Designing a nanobody against an actinomycete nucleotidyltransferase

This site on a nucleotidyltransferase from Actinomycetes poses a problem of mixed chemistry. Aliphatic side chains, prolines and a phenylalanine share the surface with glutamines, aspartates and exposed backbone. A binder has to cover the nonpolar parts while supplying partners for any polar groups it takes out of water.

The target sequence: MRATIDGTVIAEAPENDLVKIEGNWYFPPAAVTDGALSQSPTAYTCPWKGAAQYFDVVTPSGTRKDGAWSYPDLKPSAVERVGRDFAGYVAFSPGVTVGD

The starting design, a 125-residue nanobody: QVQLVESGGGSVQAGGSLRLSCAASGNTALIFIMGWFRQGPGKEREGVASISLTGGSTYYTDSVKGRFTISQDNAKNTIYLQMNSLKPEDTAMYFCAGRHYSSSLLVRVETFAYWGRGTQVTVSS

Predicted structure:
């Protein structure tokens, strides 16, 4: 499984290492390409996952504002609901292609 | 991939001070908690202190509280451990560690994903 934007691979891992939640693929932090993300001040709190951290996606062709997010402060009930601990895993906005 | 590099270790007399540094590089945007651990001769690795990189909140184990101070320089992706009033029992290899989630400041070895190679601190009586 690859996350790609403008021909640049910004994350890659075997599908079994990913978690699919509400139609979004979440990549392990180790699978993210070095330098592909920069922290964004954009705030959002999911009612059941908790506070989100947004990131700008940085590529040679430019920067996509808020192109990625994670839940580094994941609610314990969210882990129980999903059946996997995905704290700090990274998901991507629709402008990023995920597949293979 | 996150790399952690410690520096500032050495030998000091009891009652002395040392300042440790840990520089982080690579995917540092995904690190939310950093901390210090230590491993003394014949002992298991134990937590010392941690800091939230986003909020600045800190935690200290009881044995170092009031003597050690953890701090950060976000512009340099670096944390510090100021160690004052050092005792012979503080002698250990000190490790920097990083975590990709922020739900607790408690320094438990199994919750940290990234580790430095360590720096030796020796306190003589």
């Amino acid at each position: 499984m690859r996350a790609t934007i403008d021909g640049t691979v910004i994350a890659e891992a075997p599908e079994n290492d990913l978690v699919k939640i509400e139609g979004n693929w979440y990549f392990p932090p180790a699978a993210v390409t070095d330098g592909a993300l920069s922290q964004s001040p954009t705030a959002y709190t999911c009612p059941w996952k908790g506070a989100a951290q947004y990131f700008d996606v940085v590529t040679p062709s430019g920067t996509r504002k808020d192109g990625a997010w994670s839940y580094p402060d994941l609610k314990p009930s969210a882990v129980e609901r999903v059946g996997r601990d995905f704290a700090g895993y990274v998901a991507f906005s629709p402008g990023v292609t995920v597949g293979d | 991939q996150v790399q952690l590099v410690e520096s500032g270790g050495g030998s000091v007399q009891a009652g002395g001070s040392l300042r440790l540094s840990c520089a982080a590089s690579g995917n540092t945007a995904l690190i939310f908690i950093m901390g210090w651990f230590r491993q003394g001769p014949g002992k298991e690795r134990e937590g010392v202190a941690s800091i939230s990189l986003t909020g600045g909140s800190t935690y200290y184990t009881d044995s170092v509280k009031g003597r050690f101070t953890i701090s950060q320089d976000n512009a340099k992706n670096t944390i510090y451990l100021q160690m004052n009033s050092l005792k012979p029992e503080d002698t250990a290899m000190y490790f920097c560690a990083g975590r990709h989630y922020s739900s607790s400041l408690l320094v438990r070895v199994e919750t940290f994903a990234y580790w430095g190679r360590g720096t030796q601190v020796t306190v003589s009586s």

Residues are numbered sequentially along each chain, not by an antibody scheme. The nanobody meets the target mainly through two of its binding loops, CDR1 and CDR3. The structures and binding changes are a model's predictions for each variant, not measurements. Each variant is made from, and compared with, the best design so far, which at first is the starting design. Substitutions always refer to the binder.

Variant 1. The F32L variant is one to drop, as it is predicted to bind far worse. Binder F32, in CDR1, rests against target Q53 and P72. With leucine, the model cannot place the nanobody confidently, so no new contacts can be read. Leucine keeps the hydrophobicity but lacks the flat aromatic face, which probably suits a proline ring and a glutamine side chain.

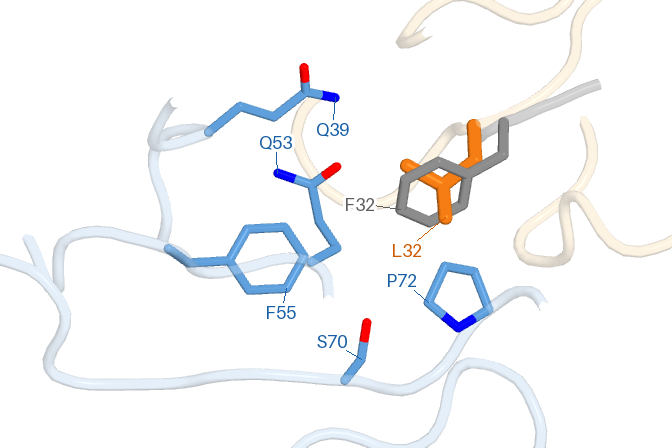
F32L near target Q53, F55 and P72, with the old side chain gray, the new one orange and target residues blue. Throughout, dashed lines are the polar contacts of just the one model drawn; a bond that most other predictions lack is treated as absent in the text.

Variant 2. S102G is predicted to be strongly affinity-reducing. Binder S102, in CDR3, forms a backbone-to-backbone hydrogen bond with target P72, and the variant has no reliable pose. Glycine could in principle make the same bond, but its flexibility may leave the loop less ready to hold that geometry.

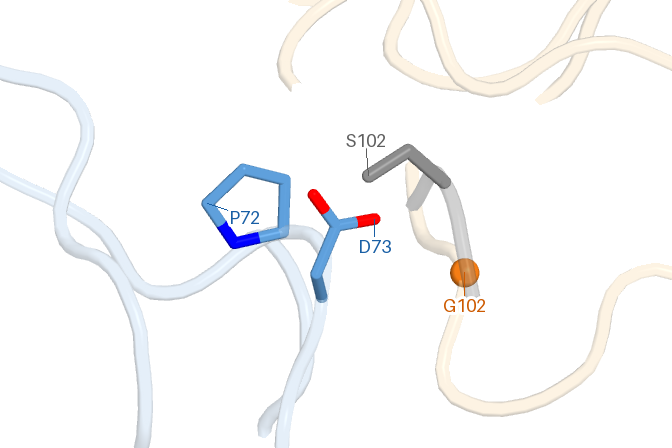
S102G beside target P72 and D73.

Variant 3. Against the target, H100G makes for a worse binder in the prediction. Binder H100, in CDR3, lies against target P29, and with glycine the binding arrangement becomes uncertain. Removing the side chain presumably uncovers the proline and may also loosen the loop.

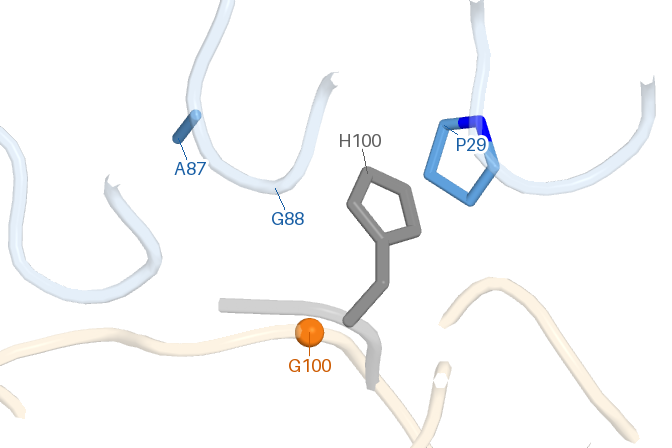
H100G near target P29, A87 and G88.

Variant 4. With A29T and T54L together, predicted binding goes down sharply. Binder A29, in CDR1, touches target F55 and hydrogen bonds through its backbone to target Q39, while T54, in CDR2, only grazes that glutamine. No dependable complex emerges. A branched threonine could crowd the backbone bond, or leucine could be a poor neighbor for the amide, and the pair cannot tell us which.

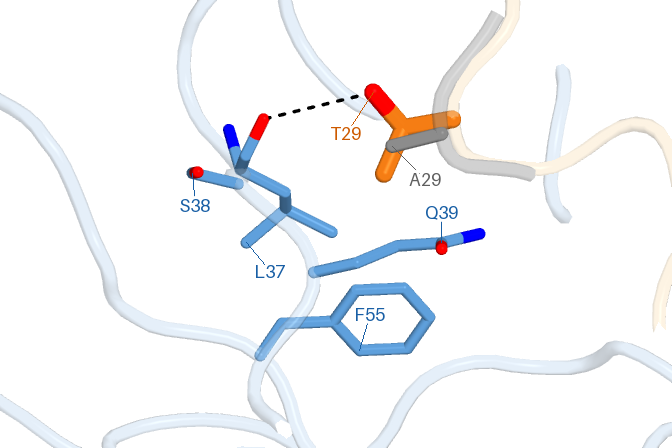
A29T near target L37, Q39 and F55.

Variant 5. The predicted verdict on A29L with H100A is greatly reduced binding. Leucine adds bulk where binder A29 sits close to target Q39 and F55, and alanine shortens the side chain that covers target P29. The model settles on no arrangement. Crowding at one position and lost contact at the other are both plausible.

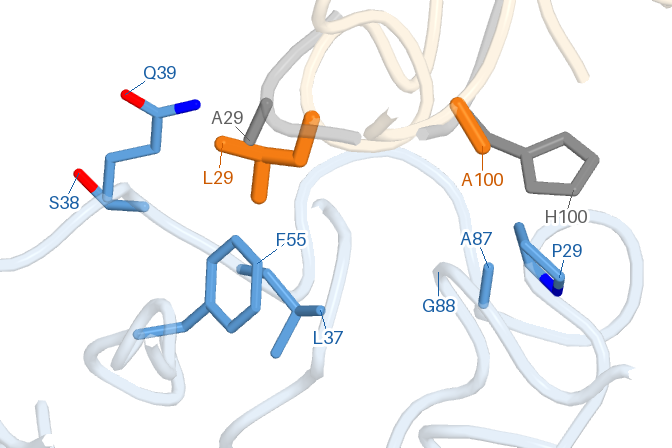
A29L and H100A near target P29, Q39 and F55.

Variant 6. The variant with F32Y and Y101W is predicted to bind far worse and is set aside. Binder F32 and the CDR3 residue Y101 both lean on target P72, with Y101 also reaching target A87. Both positions stay aromatic, yet the pose becomes unreliable. The added hydroxyl or the larger indole may not fit around the proline.

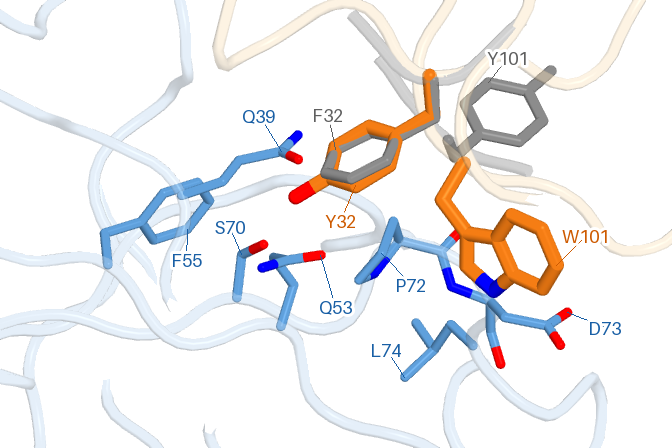
F32Y and Y101W around target Q53, P72 and D73.

Variant 7. A29F with F32Y reads as strongly affinity-reducing in the model, which finds no convincing placement. Phenylalanine might seem a natural partner for target F55, but a large ring could push the backbone of binder residue 29 away from target Q39. F32Y is present again and could equally be responsible.

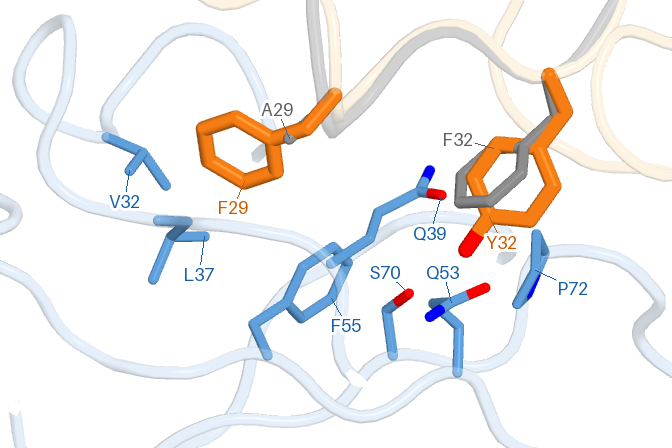
A29F and F32Y near target Q39, Q53, F55 and P72.

Variant 8. Together, F32T and Y114H make for a much worse predicted binder, with no trustworthy pose. Threonine offers far less surface than binder F32 does to target Q53 and P72, whereas Y114, in CDR3, merely brushes target A30. Given variant 1, losing the ring at 32 is the likelier cause, although Y114H is not tested alone.

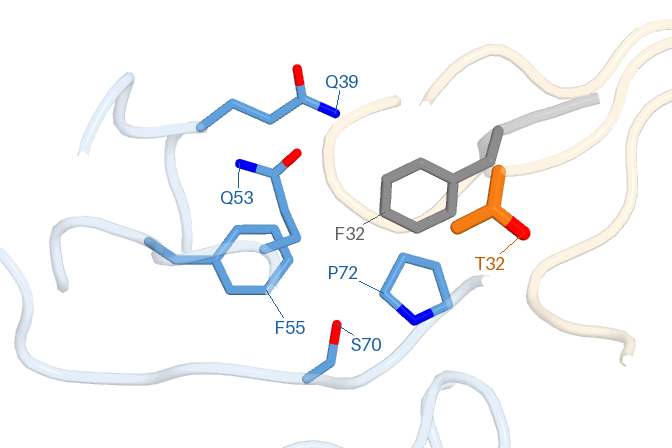
F32T near target Q53, F55 and P72.

Variant 9. With H100N, predicted binding goes up, and this becomes the best design so far. Binder N100 sits against target P29 just as histidine did, so the contacts do not explain the gain. A compact, planar amide may fit the space more comfortably while still providing the cover that glycine could not.

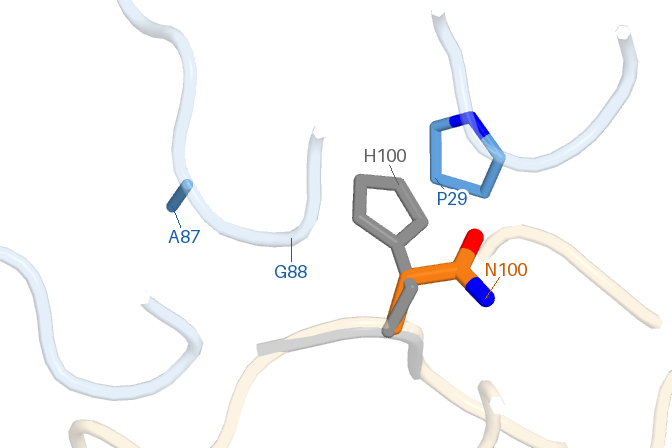
H100N near target P29, A87 and G88.

Variant 10. For I31N with S102R, the computed verdict is greatly reduced binding. Binder I31, in CDR1, has no persistent target contact, and S102 supplies the backbone bond to target P72. The variant cannot be positioned with confidence. Isoleucine might support the shape of CDR1, or the long arginine might be awkward here; this result alone cannot separate the two.

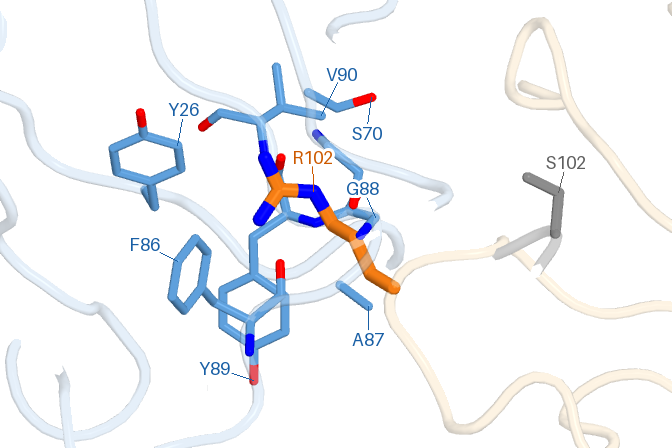
S102R near target S70, Y71, A87 and G88.

Variant 11. The variant with T54N and S102R is a keeper, predicted to bind better, and both substitutions join H100N in the best design so far. Where binder T54 only skimmed target Q39, N54 hydrogen bonds to target Q53. Binder R102 keeps the backbone bond to target P72, lies along P72 and D73, and forms a salt bridge with D73. Amide pairing and charge pairing could each contribute. Since arginine is accommodated here, suspicion in variant 10 shifts toward I31N, though T54N also differs between them.

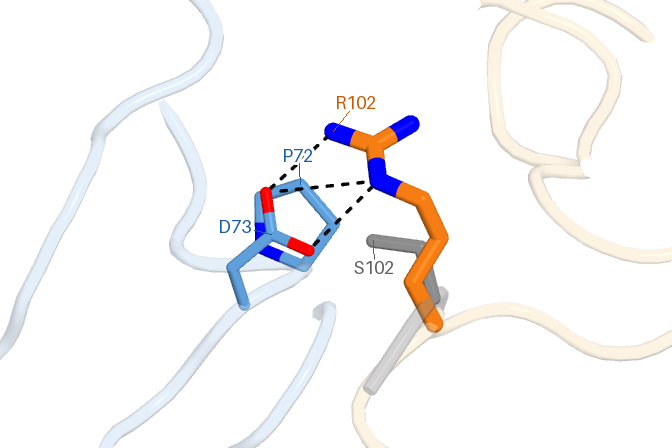
S102R beside target P72 and D73.

Variant 12. N100G with R102S is expected to be strongly affinity-reducing. Glycine removes the binder side chain on target P29, and serine cannot make arginine's salt bridge to target D73. The resulting pose is uncertain. The loss agrees with variant 3, but how much comes from each position is unknown.

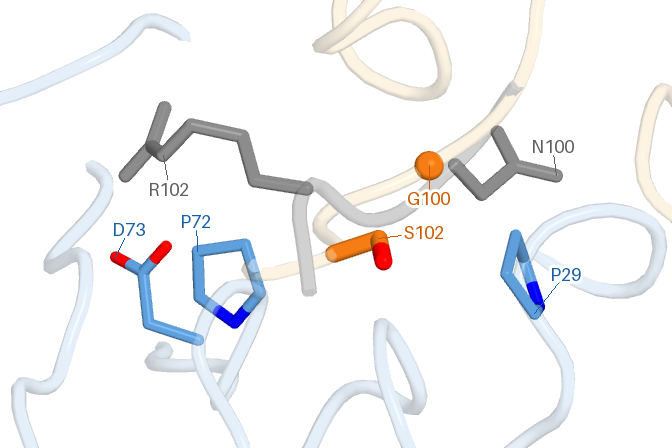
N100G and R102S near target P29, P72 and D73.

Variant 13. F32D and Y101F make for a far worse binder in the model, without a credible arrangement. Aspartate replaces the binder ring on target Q53 and P72 with a charge that is costly to bury. Phenylalanine keeps the ring that meets target P72 and A87 and loses only a hydroxyl. F32D is the stronger suspect, but that does not show Y101F to be harmless.

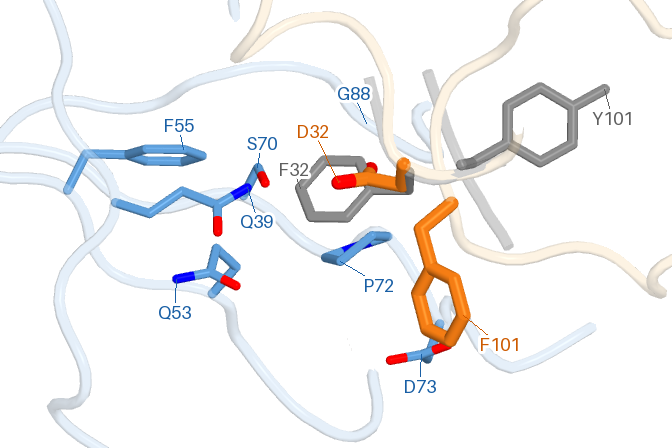
F32D and Y101F near target Q53, P72 and D73.

Variant 14. With I31Q and N100I, predicted binding falls steeply and the placement becomes doubtful. Binder I31 now lightly touches target Q39, and N100 covers target P29. Branched isoleucine may fit poorly where two planar side chains, histidine and asparagine, are accepted. Alternatively, a polar residue at 31 may unsettle CDR1, as suspected in variant 10.

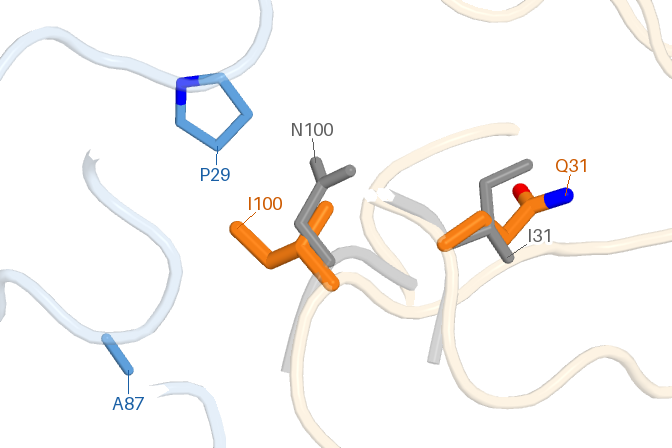
I31Q and N100I near target P29 and A87.

Variant 15. The predicted verdict on L30E is greatly reduced binding. Binder L30, in CDR1, nestles among target P29, V32, L37, F55 and V90, a wholly nonpolar group. With glutamate, the model finds no firm pose. A carboxylate in this pocket would give up its water and gain no compensating partner, which probably explains the loss.

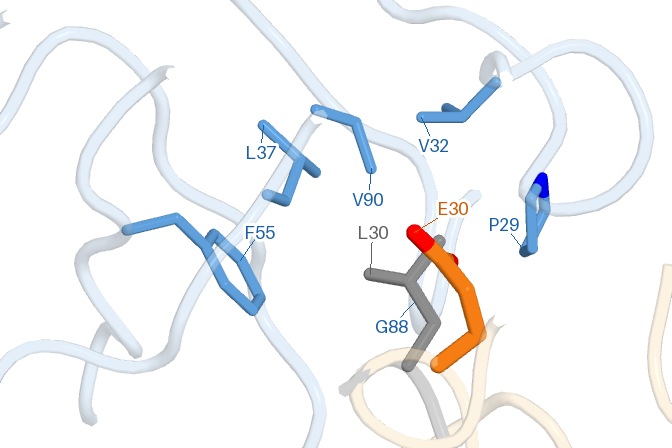
L30E among target P29, V32, L37, F55 and V90.

Variant 16. The variant with L30S and R102Y is discarded, with far weaker predicted binding and no clear placement. Serine is too small and polar to fill the pocket that binder L30 occupies, and tyrosine cannot replace the salt bridge from binder R102 to target D73. Either change could account for the result.

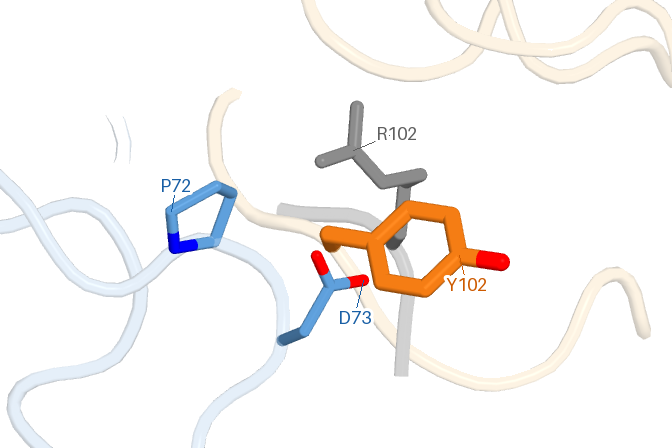
R102Y beside target P72 and D73.

Variant 17. N27T with L30T is modelled as strongly affinity-reducing, and the complex is poorly defined. Binder N27, in CDR1, hydrogen bonds to the backbone of target V32 and rests on target D34. Threonine may be too short to keep that bond, and at binder position 30 it would probably underfill the pocket while bringing in a hydroxyl.

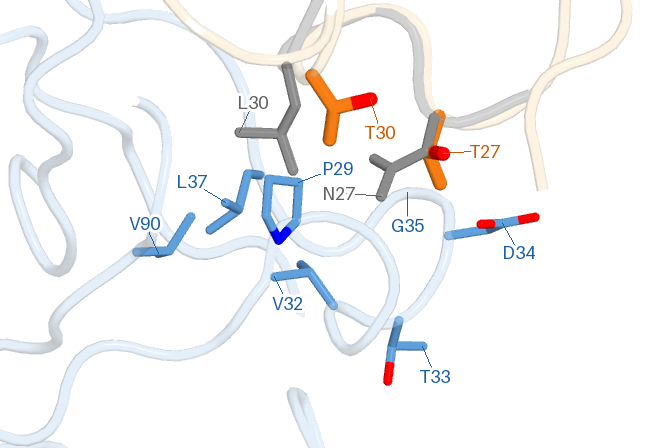
N27T and L30T near target V32, D34, L37 and V90.

Variant 18. V107G and V109P make for a better predicted binder, and both are carried into the best design so far. Neither CDR3 position has a lasting target contact before or after, so contacts offer no explanation. Glycine permits unusual backbone angles and proline restricts them, so together they may favor a loop shape that presents binder residues 100 to 102 well.

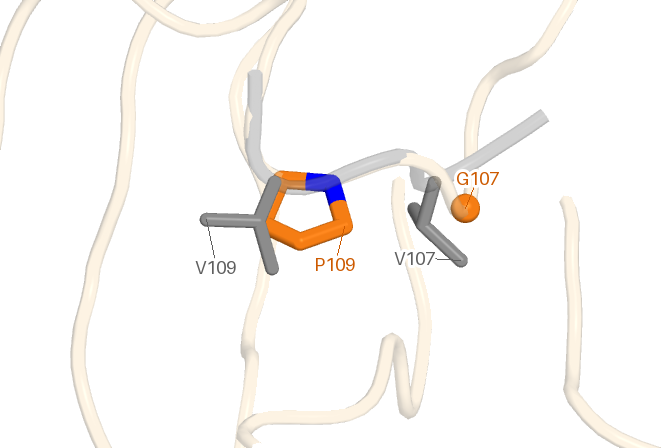
V107G and V109P, with no target residue close enough to be drawn.

Variant 19. With F32H and N54L, predicted binding drops sharply and no reliable pose remains. Histidine offers target Q53 and P72 a smaller, more polar ring than binder F32. Binder N54 by now hydrogen bonds to both target Q39 and Q53, which a leucine side chain cannot do. The two effects cannot be separated.

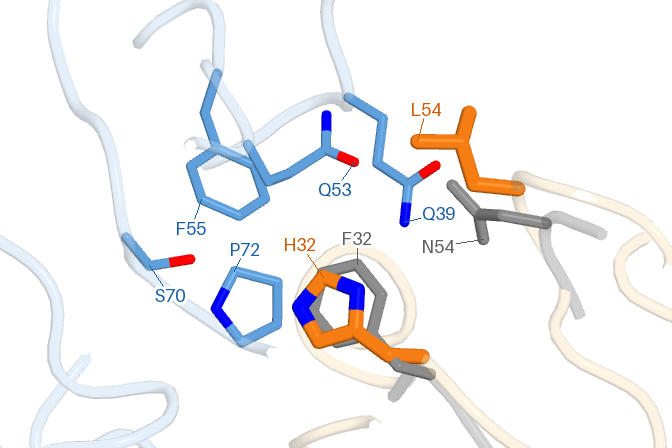
F32H and N54L near target Q39, Q53 and P72.

The best design overall is variant 18, carrying T54N, H100N, S102R, V107G and V109P. It is predicted to bind far better than the starting design, with moderate confidence in the modelled interface.

Its sequence: QVQLVESGGGSVQAGGSLRLSCAASGNTALIFIMGWFRQGPGKEREGVASISLNGGSTYYTDSVKGRFTISQDNAKNTIYLQMNSLKPEDTAMYFCAGRNYRSSLLGRPETFAYWGRGTQVTVSS

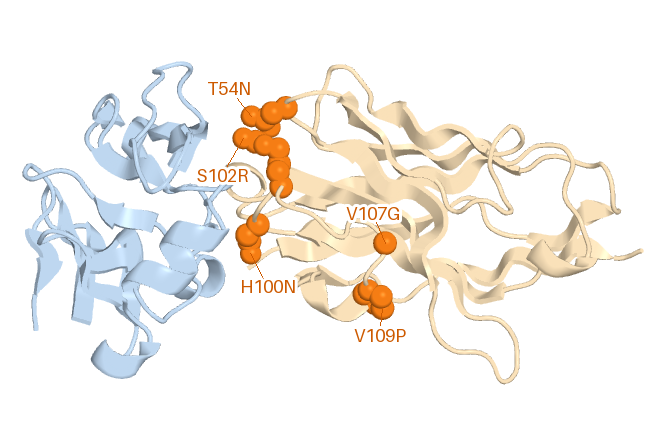
The final complex, with the target pale blue, the binder pale orange and side chains that differ from the start as orange spheres.

The predictions favor a binder with a closely fitted nonpolar core. Binder L30 fills the pocket formed by target P29, V32, L37, F55 and V90, while F32 and Y101 put aromatic rings against target P72. A small A29 lies on target F55 and bonds through its backbone to Q39, and N100 is preferred to histidine or glycine over target P29.

Around that core, the predictions favor matched polar groups. Binder N27 hydrogen bonds to target D34 and the backbone of V32 and G35, and the backbone of framework residue Q1 also bonds to D34. Binder N54 pairs with target Q39 and Q53, and R102 combines a backbone bond to target P72 with a salt bridge to D73. Away from the interface, G107 and P109 are favored as a pair.

The clearest things to avoid, each predicted to weaken binding on its own, are a negative charge at binder position 30, leucine in place of the ring at 32, and glycine at 100 or 102. Larger residues at 29, polar ones at 30 or 31, other replacements at 32 or 101, and leucine at 54 also look unfavorable, though that evidence comes only from paired substitutions.